Mutating a minibinder against a WD40 repeat protein

The target, from a WD40 repeat domain-containing protein of Nonomuraea wenchangensis: MWDVASGAELLRVTGGSQMNCVSFSPDGRHLATAGCLDKTARIWDADTGTEVLKVVHEAYVASVAFSPDGRHLATASLRTAEIWDATSGSELFTMNHPEEDQRMGMTGVAFSADGRRVVTVRTSARIHLWQLPEI

The starting binder, 66 residues long: SHLPMREFDPEETKKLLIEAGVLESKDLEYDEVRPEIGKGLWFIDKKSGRSVFVSHETIANVLENQ

Backbone model:
């Protein structure tokens, strides 16, 4: 398991400070992780441990989440949040927040149950609700 | 491009969570001092000291239905 030091250690360290850094796909076949210091988010094949996807942000990635159908990944950094095609790695949408909000950092990103909307959440608990086009 | 977006402060979010039946009502307050569990918001009942956790996914579902 050549990703053990990053993925497995992160999960074992627990829960409070680093749980926003990981998300399983709905079918359990993939694991998404936020890189702590390298401004990346990665998707791993849960069966083989192979990195399937790496995306690079301009700032520390604080949160990752799969869509309900597993076809999309949301990532949140200090300044922006992004929606990616989880298979190809193509960036589909960018959610730019006001500069003032960027000072507080993001604590979360999540899809609605039908996958059509996303919330992004700041440490101040200010929430932005984004409507995605059909994808 | 520009995705349609709406902004909610914590009091608006609380009101909508109460209307949806996720929070019981009125005496719950957003807890700005929260444990590092990382995937939702905490509310605290000032009288009982009971805490209620609402996941970001639940929040997304409630706000979507507005």
């Amino acid at each position: 398991m050549w990703d053990v030091a990053s993925g497995a250690e992160l999960l074992r360290v627990t829960g409070g400070s680093q749980m926003n850094c990981v998300s399983f796909s709905p079918d359990g076949r993939h694991l998404a992780t936020a890189g702590c210091l390298d401004k990346t988010a990665r998707i791993w094949d849960a069966d083989t441990g192979t990195e399937v996807l790496k995306v690079v942000h301009e700032a520390y990635v604080a949160s990752v989440a799969f869509s309900p159908d597993g076809r999309h990944l949301a990532t949140a950094s200090l300044r922006t949040a992004e929606i990616w095609d989880a298979t190809s790695g193509s960036e589909l949408f960018t959610m730019n927040h006001p500069e003032e909000d960027q000072r507080m950092g993001m604590t979360g990103v999540a899809f609605s149950a039908d996958g059509r909307r996303v919330v992004t959440v700041r440490t101040s608990a200010r929430i932005h609700l984004w409507q995605l086009p059909e994808i | 491009s520009h995705l349609p977006m709406r902004e909610f402060d914590p009091e608006e979010t609380k009101k909508l969570l109460i209307e949806a039946g996720v929070l019981e009502s009125k005496d719950l307050e957003y807890d700005e001092v929260r444990p590092e569990i990382g995937k939702g918001l905490w509310f605290i009942d000032k009288k009982s000291g009971r805490s209620v956790f609402v996941s970001h996914e639940t929040i997304a579902n409630v706000l979507e239905n507005q």

The site consists mostly of target strands. The binder's first strand and the loop before it lie along one of them, with binder P4, R6 and F8 making backbone hydrogen bonds to target Q131, L129 and I127, respectively. The binder's second helix covers a hydrophobic patch of target V119, V121, I127 and L129, and ends near the polar target residues S112, D114 and R117.

Every structure and every effect on binding here is computed, and none is measured. Each variant is made from the running best, initially the starting binder.

Variant 1. E57K reverses a charge in the second helix, where binder E57 only grazes target A110. Provided E57K is present, the binder's hold on the target is predicted to stay about the same. The lysine merely brushes target A110 and F111, probably too little contact for its charge to matter. Like any variant that only ties, it is not carried forward.

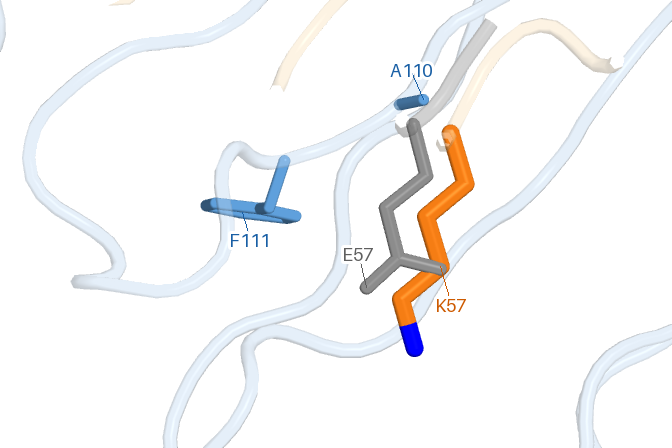
Binder mutation E57K beside target A110 and F111, with the old side chain gray, the new one orange and target residues blue. Dashes in these pictures mark polar contacts in a single prediction; the text follows the consensus of the predictions, so the two can differ.

Variant 2. M5F/T13V changes binder M5, which rests on target H128 and W130, and T13 in the first helix, which skims target I127. If these mutations are made, predicted binding is comparable. The phenylalanine keeps methionine's partners and the valine sits more fully against target I127, without apparent net benefit.

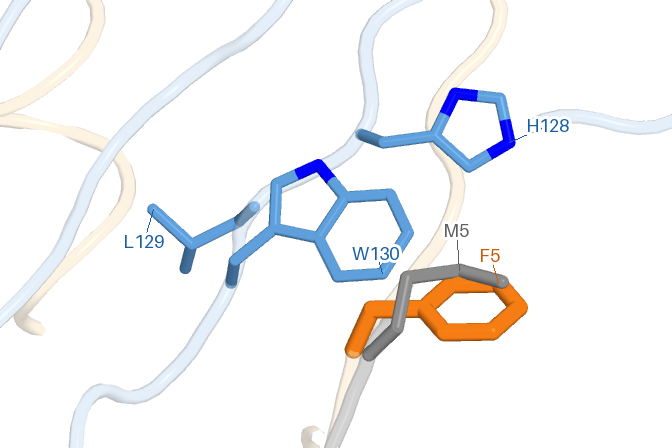
M5F with target H128, L129 and W130.

Variant 3. E7G/F8S alters the first strand. Binder E7 lies against target R126 and H128, forming a salt bridge with the arginine, while the F8 ring meets target L129. For this variant, we'd expect binding to be far weaker than the running best's. The binder can no longer be placed reliably on the target. Lost side-chain contacts and glycine's flexibility may together undo the strand pairing, though the two mutations cannot be judged separately.

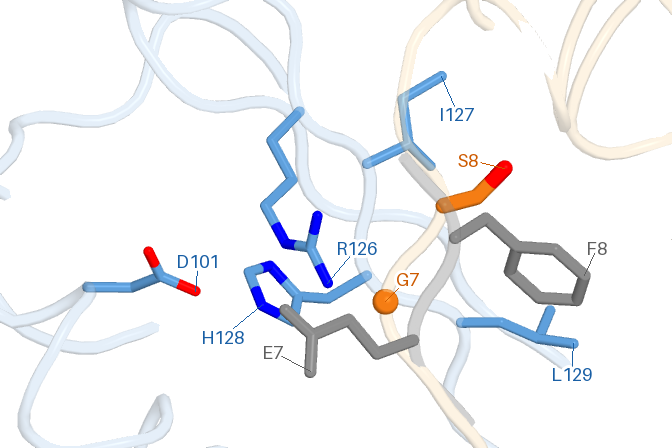
E7G/F8S with target D101, R126, I127, H128 and L129.

Variant 4. L3F/R34Q replaces binder L3, a loop residue nestled against target F93, W130 and P133, and R34, a second-strand residue with no consistent partner. The pair leaves predicted affinity about as it is. The phenylalanine only grazes target W130, the glutamine stays unengaged, and binder P4 lets go of target Q131. These N-terminal contacts therefore seem to contribute little.

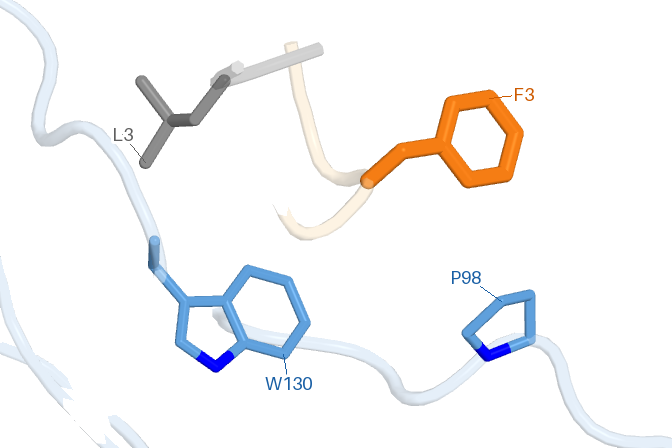
L3F near target P98 and W130, with the old binder superimposed on the new pose.

Variant 5. E57W/N61V changes the second helix, where binder E57 brushes target A110 and N61 hydrogen-bonds to the backbone of target A113. With both present, the binder's hold is predicted to loosen greatly. No dependable bound structure emerges. Since lysine is tolerated at position 57, tryptophan's rigid bulk may be the trouble, but valine also removes a hydrogen-bonding group and suits helices poorly.

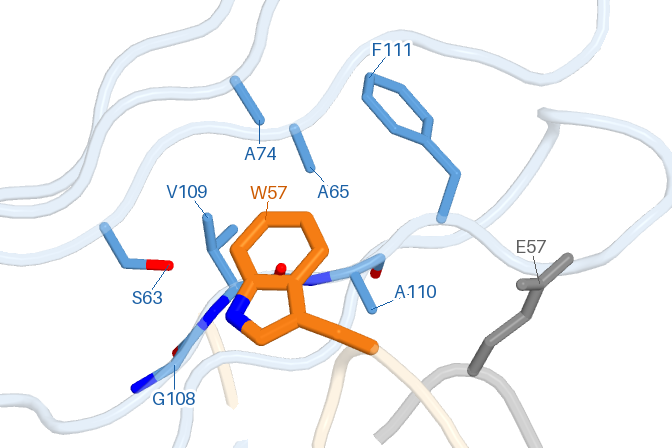
E57W superimposed on the earlier design's pose, among target S63, A65, A74 and G108 to F111.

Variant 6. F8W/I37M changes binder F8, which pairs with target I127 and leans on L129, and loop residue I37, which just reaches target M19. If these mutations are made, binding is expected to be poorer. The tryptophan keeps both contacts, while the methionine meets target M106 and bonds through its backbone to N20. Binder E7 gains a hydrogen bond to target H128 but stops packing against R126. The larger ring may disturb its neighbor, although the contacts give no clear explanation.

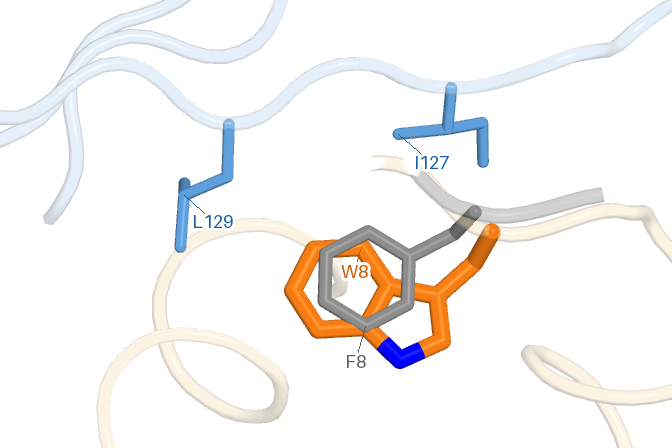
F8W with target I127 and L129.

Variant 7. A60Y puts an aromatic ring in the second helix, where binder A60 sits on target V119. Here we'd expect weaker binding than the running best's. The tyrosine reaches target S112 as well as V119, but binder F8, I59 and N61 lose contacts with target L129, I127 and A113, respectively. The ring probably props the helix away from the surface.

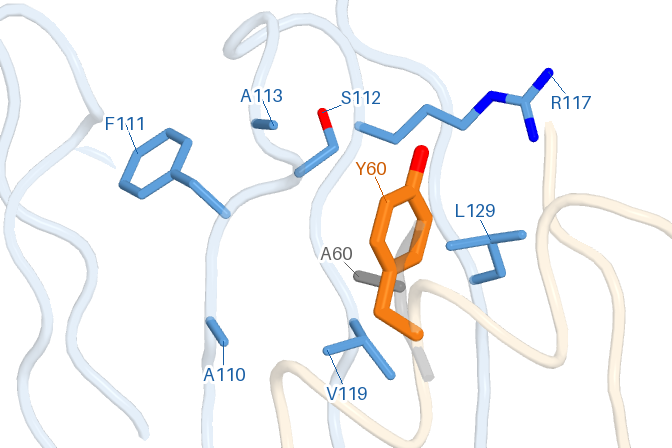
A60Y among target A110 to A113, R117, V119 and L129.

Variant 8. M5I introduces a branched side chain where binder M5 lies on target H128 and W130. This leaves modelled affinity essentially as is. The isoleucine instead contacts target R117, L129 and Q131, with a backbone bond to L129, and binder P4 takes over target H128 and W130. The N-terminal segment appears to slide into another, similarly acceptable arrangement.

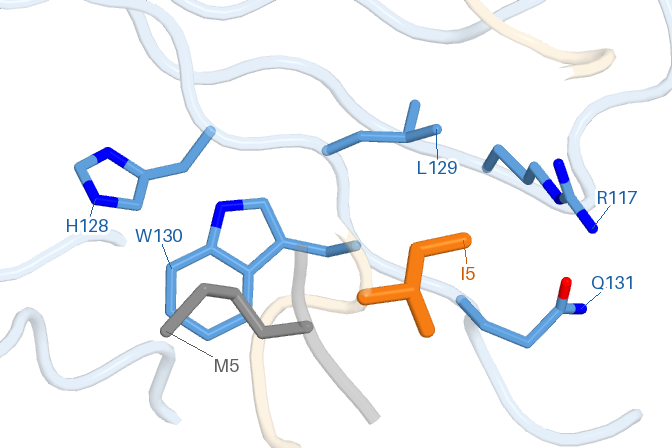
M5I with target R117 and H128 to Q131.

Variant 9. P35H/S51T changes residues in the binder's second and fourth strands, neither in lasting contact with the target. Provided both are present, the predicted hold stays much the same. The histidine hydrogen-bonds to target T107 and rests on T123, while the threonine finds no partner. A surface hydrogen bond may do little more than replace one to water.

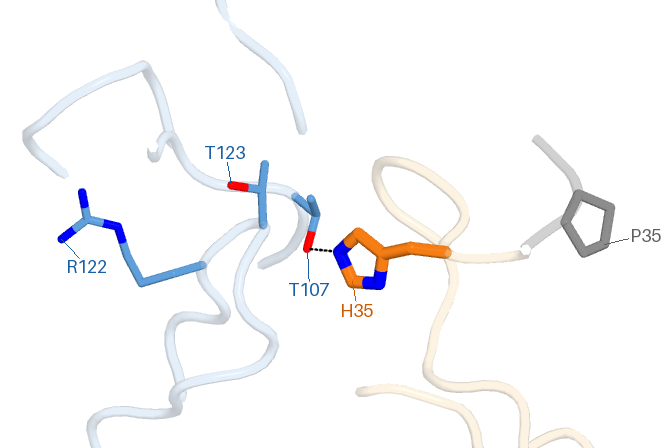
P35H near target T107, R122 and T123, with the old binder superimposed on the new pose.

Variant 10. L41M changes a third-strand binder residue that sits against target A125. If it is made, computed binding is comparable. The methionine only skims target I127, and binder K39 gains a hydrogen bond to the backbone of target M19. Leucine's particular fit seems dispensable.

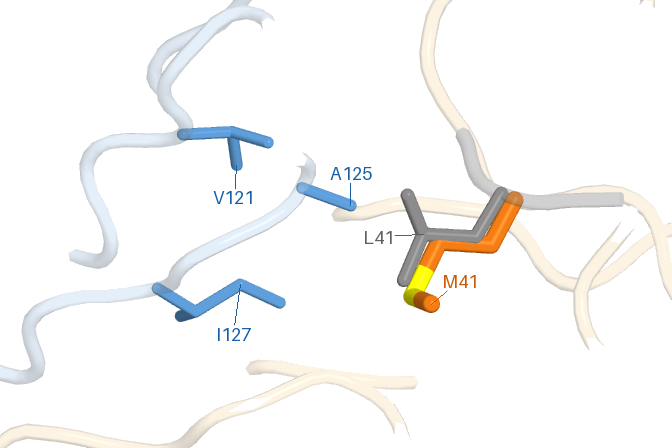
L41M with target V121, A125 and I127.

Variant 11. I59Y enlarges binder I59, which contacts target I127 from the second helix. For this variant, we'd expect binding on par with the running best's. The tyrosine spreads over target V119, V121 and I127. Binder V33 and P35 gain packing while Y30 and L63 lose it, so the changes may cancel. Position 59 seems to have more room than position 60.

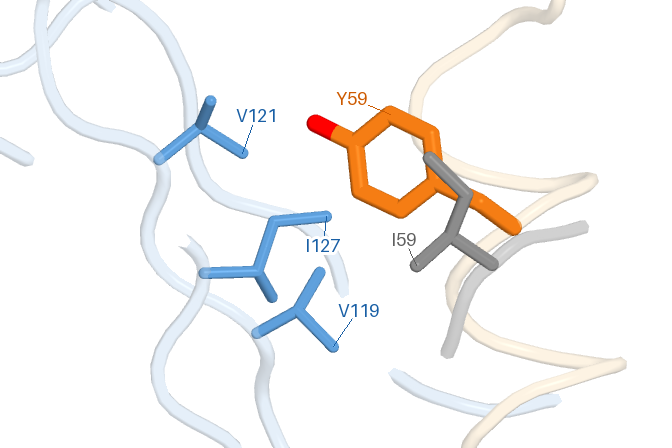
I59Y with target V119, V121 and I127.

Variant 12. R34S shortens binder R34, which has no regular target partner. The mutation leaves predicted affinity about where it was. Serine is equally unengaged, and although binder E7 is no longer close to the like-charged target D101, no benefit shows. Together with variant 4, this suggests that the side chain at 34 matters little.

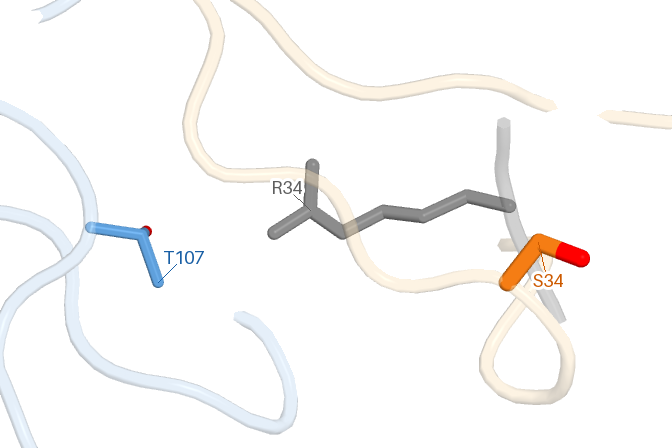
R34S with target T107.

Variant 13. I59V/A60I redistributes bulk between binder I59, on target I127, and binder A60, on target V119. With both present, the hold is predicted to remain similar. The isoleucine covers target A110, S112 and V119, while the valine scarcely reaches I127. Binder E64 gains a salt bridge to target R117, but hydrogen bonds to target S112 and A113 disappear, as does binder L63's packing. Moderate bulk at 60 seems tolerable, at least beside a smaller residue at 59.

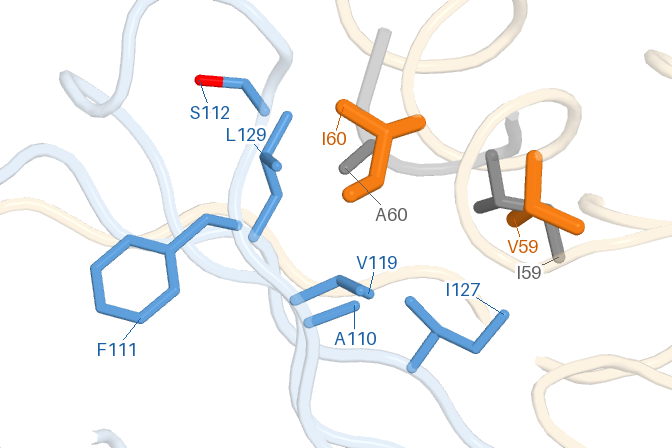
I59V/A60I with target A110 to S112, V119, I127 and L129.

Variant 14. P10I replaces binder P10, which rests on target A125 from the first helix. This improves predicted affinity, and the variant becomes the running best. The isoleucine keeps the same partner, binder K39 gains a hydrogen bond to the backbone of target V64, and binder I59 loses its packing on target I127. A better hydrophobic fit or a freer backbone may help, but the contacts do not settle the cause.

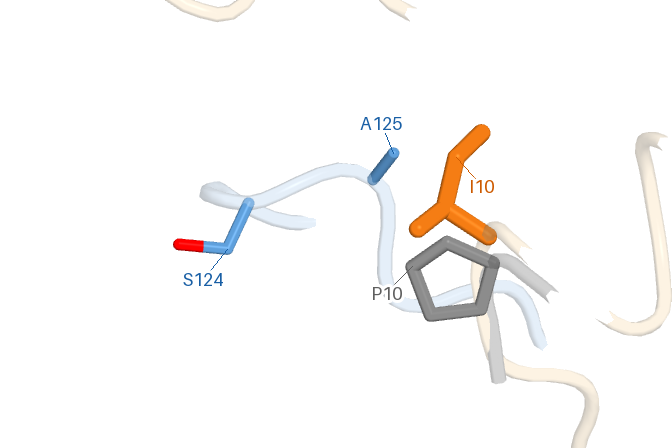
P10I with target S124 and A125.

Variant 15. I37Q, made with P10I in place, puts a polar group where binder I37 brushes target M19 and N20. If it is made, binding is expected to be comparable. The glutamine finds no stable contact, suggesting that isoleucine's light touch contributes little.

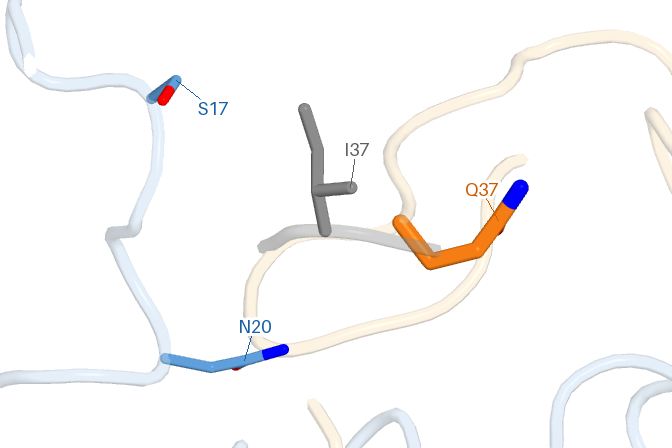
I37Q with target S17 and N20.

Variant 16. R6V changes binder R6, whose backbone pairs with that of target L129. We'd expect this variant to bind about as well as the running best. Valine keeps the hydrogen bond, as suits a residue comfortable in strands, so this position probably works mainly through its backbone.

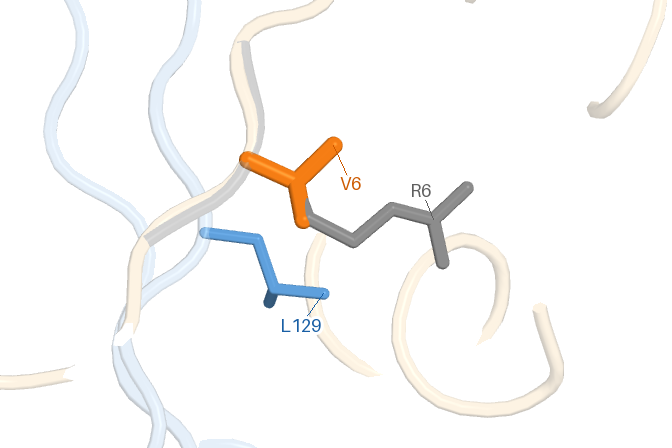
R6V with target L129.

Variant 17. P4K/G38V changes two binder loop residues: P4 lies against target Q131 and shares a backbone bond with it, while G38 now grazes target M19 and T107. The pair leaves computed affinity roughly unchanged. The lysine retains only the backbone bond, and the valine lightly touches target Q18 to N20 and T107. Binder E36 gains hydrogen bonds to target N20 and S124 as binder K39 loses its bond to target V64, perhaps an even trade.

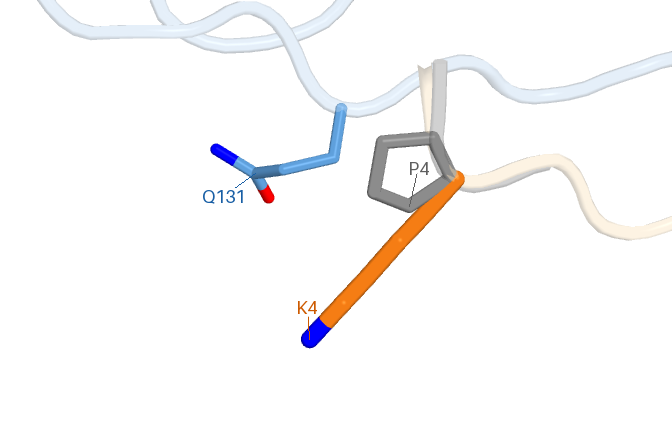
P4K with target Q131.

Variant 18. I37P/E64K changes binder I37, which skims target M19 and N20, and E64 in the second helix. The glutamate hydrogen-bonds to target S112, contacts R117 and sits near the negative D114. Provided both mutations are present, the hold is predicted to tighten, making this the running best. The proline settles on target T107, and binder V33 and P35 gain packing, while Y30 and K39 lose contacts. The lysine lies against target S112 and R117 and keeps the backbone bond to R117. Relief of repulsion from target D114 and a stiffer loop are both plausible causes, but neither mutation is tested alone.

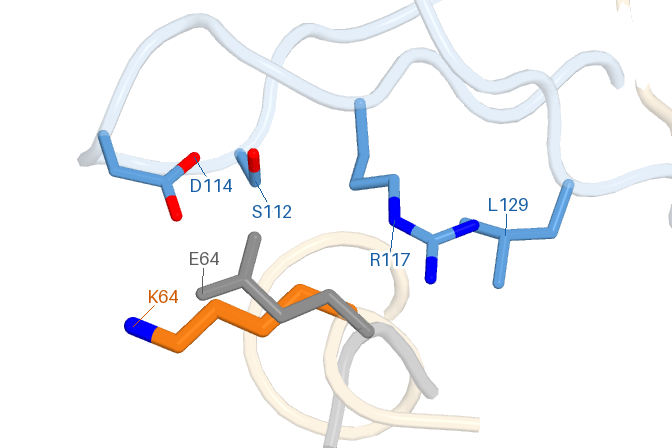
E64K with target S112, D114, R117 and L129.

The overall best design carries P10I/I37P/E64K. It has a confidently modelled interface and is predicted to bind far better than the starting binder.

Its sequence: SHLPMREFDIEETKKLLIEAGVLESKDLEYDEVRPEPGKGLWFIDKKSGRSVFVSHETIANVLKNQ

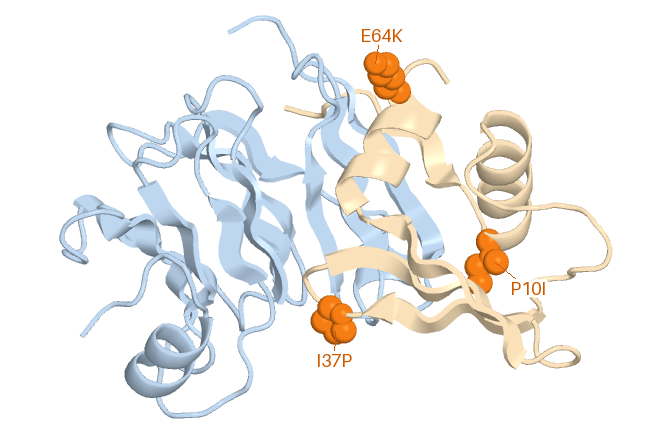
The whole final complex, with the target pale blue, the binder pale orange and the side chains changed by P10I/I37P/E64K as orange spheres.

The predictions favor a binder that pairs a strand with target I127 to L129 and lays a helix over the adjoining hydrophobic patch. In the strand, they favor keeping binder E7 against target R126 and a phenylalanine at 8 against target L129, while positions 3 to 6 accept the substitutions tried. In the helix, binder position 59 accepts side chains from valine to tyrosine, whereas 60 suits a small or moderate aliphatic residue over target V119.

Around this core, the predictions favor isoleucine at binder position 10 on target A125 and, as a pair, proline at 37 on target T107 with lysine at 64 in place of an acid near target D114. They argue against tyrosine at 60, against F8W/I37M, and most strongly against E7G/F8S and E57W/N61V. Extra contacts alone are a poor guide, since many appear without any gain in predicted binding.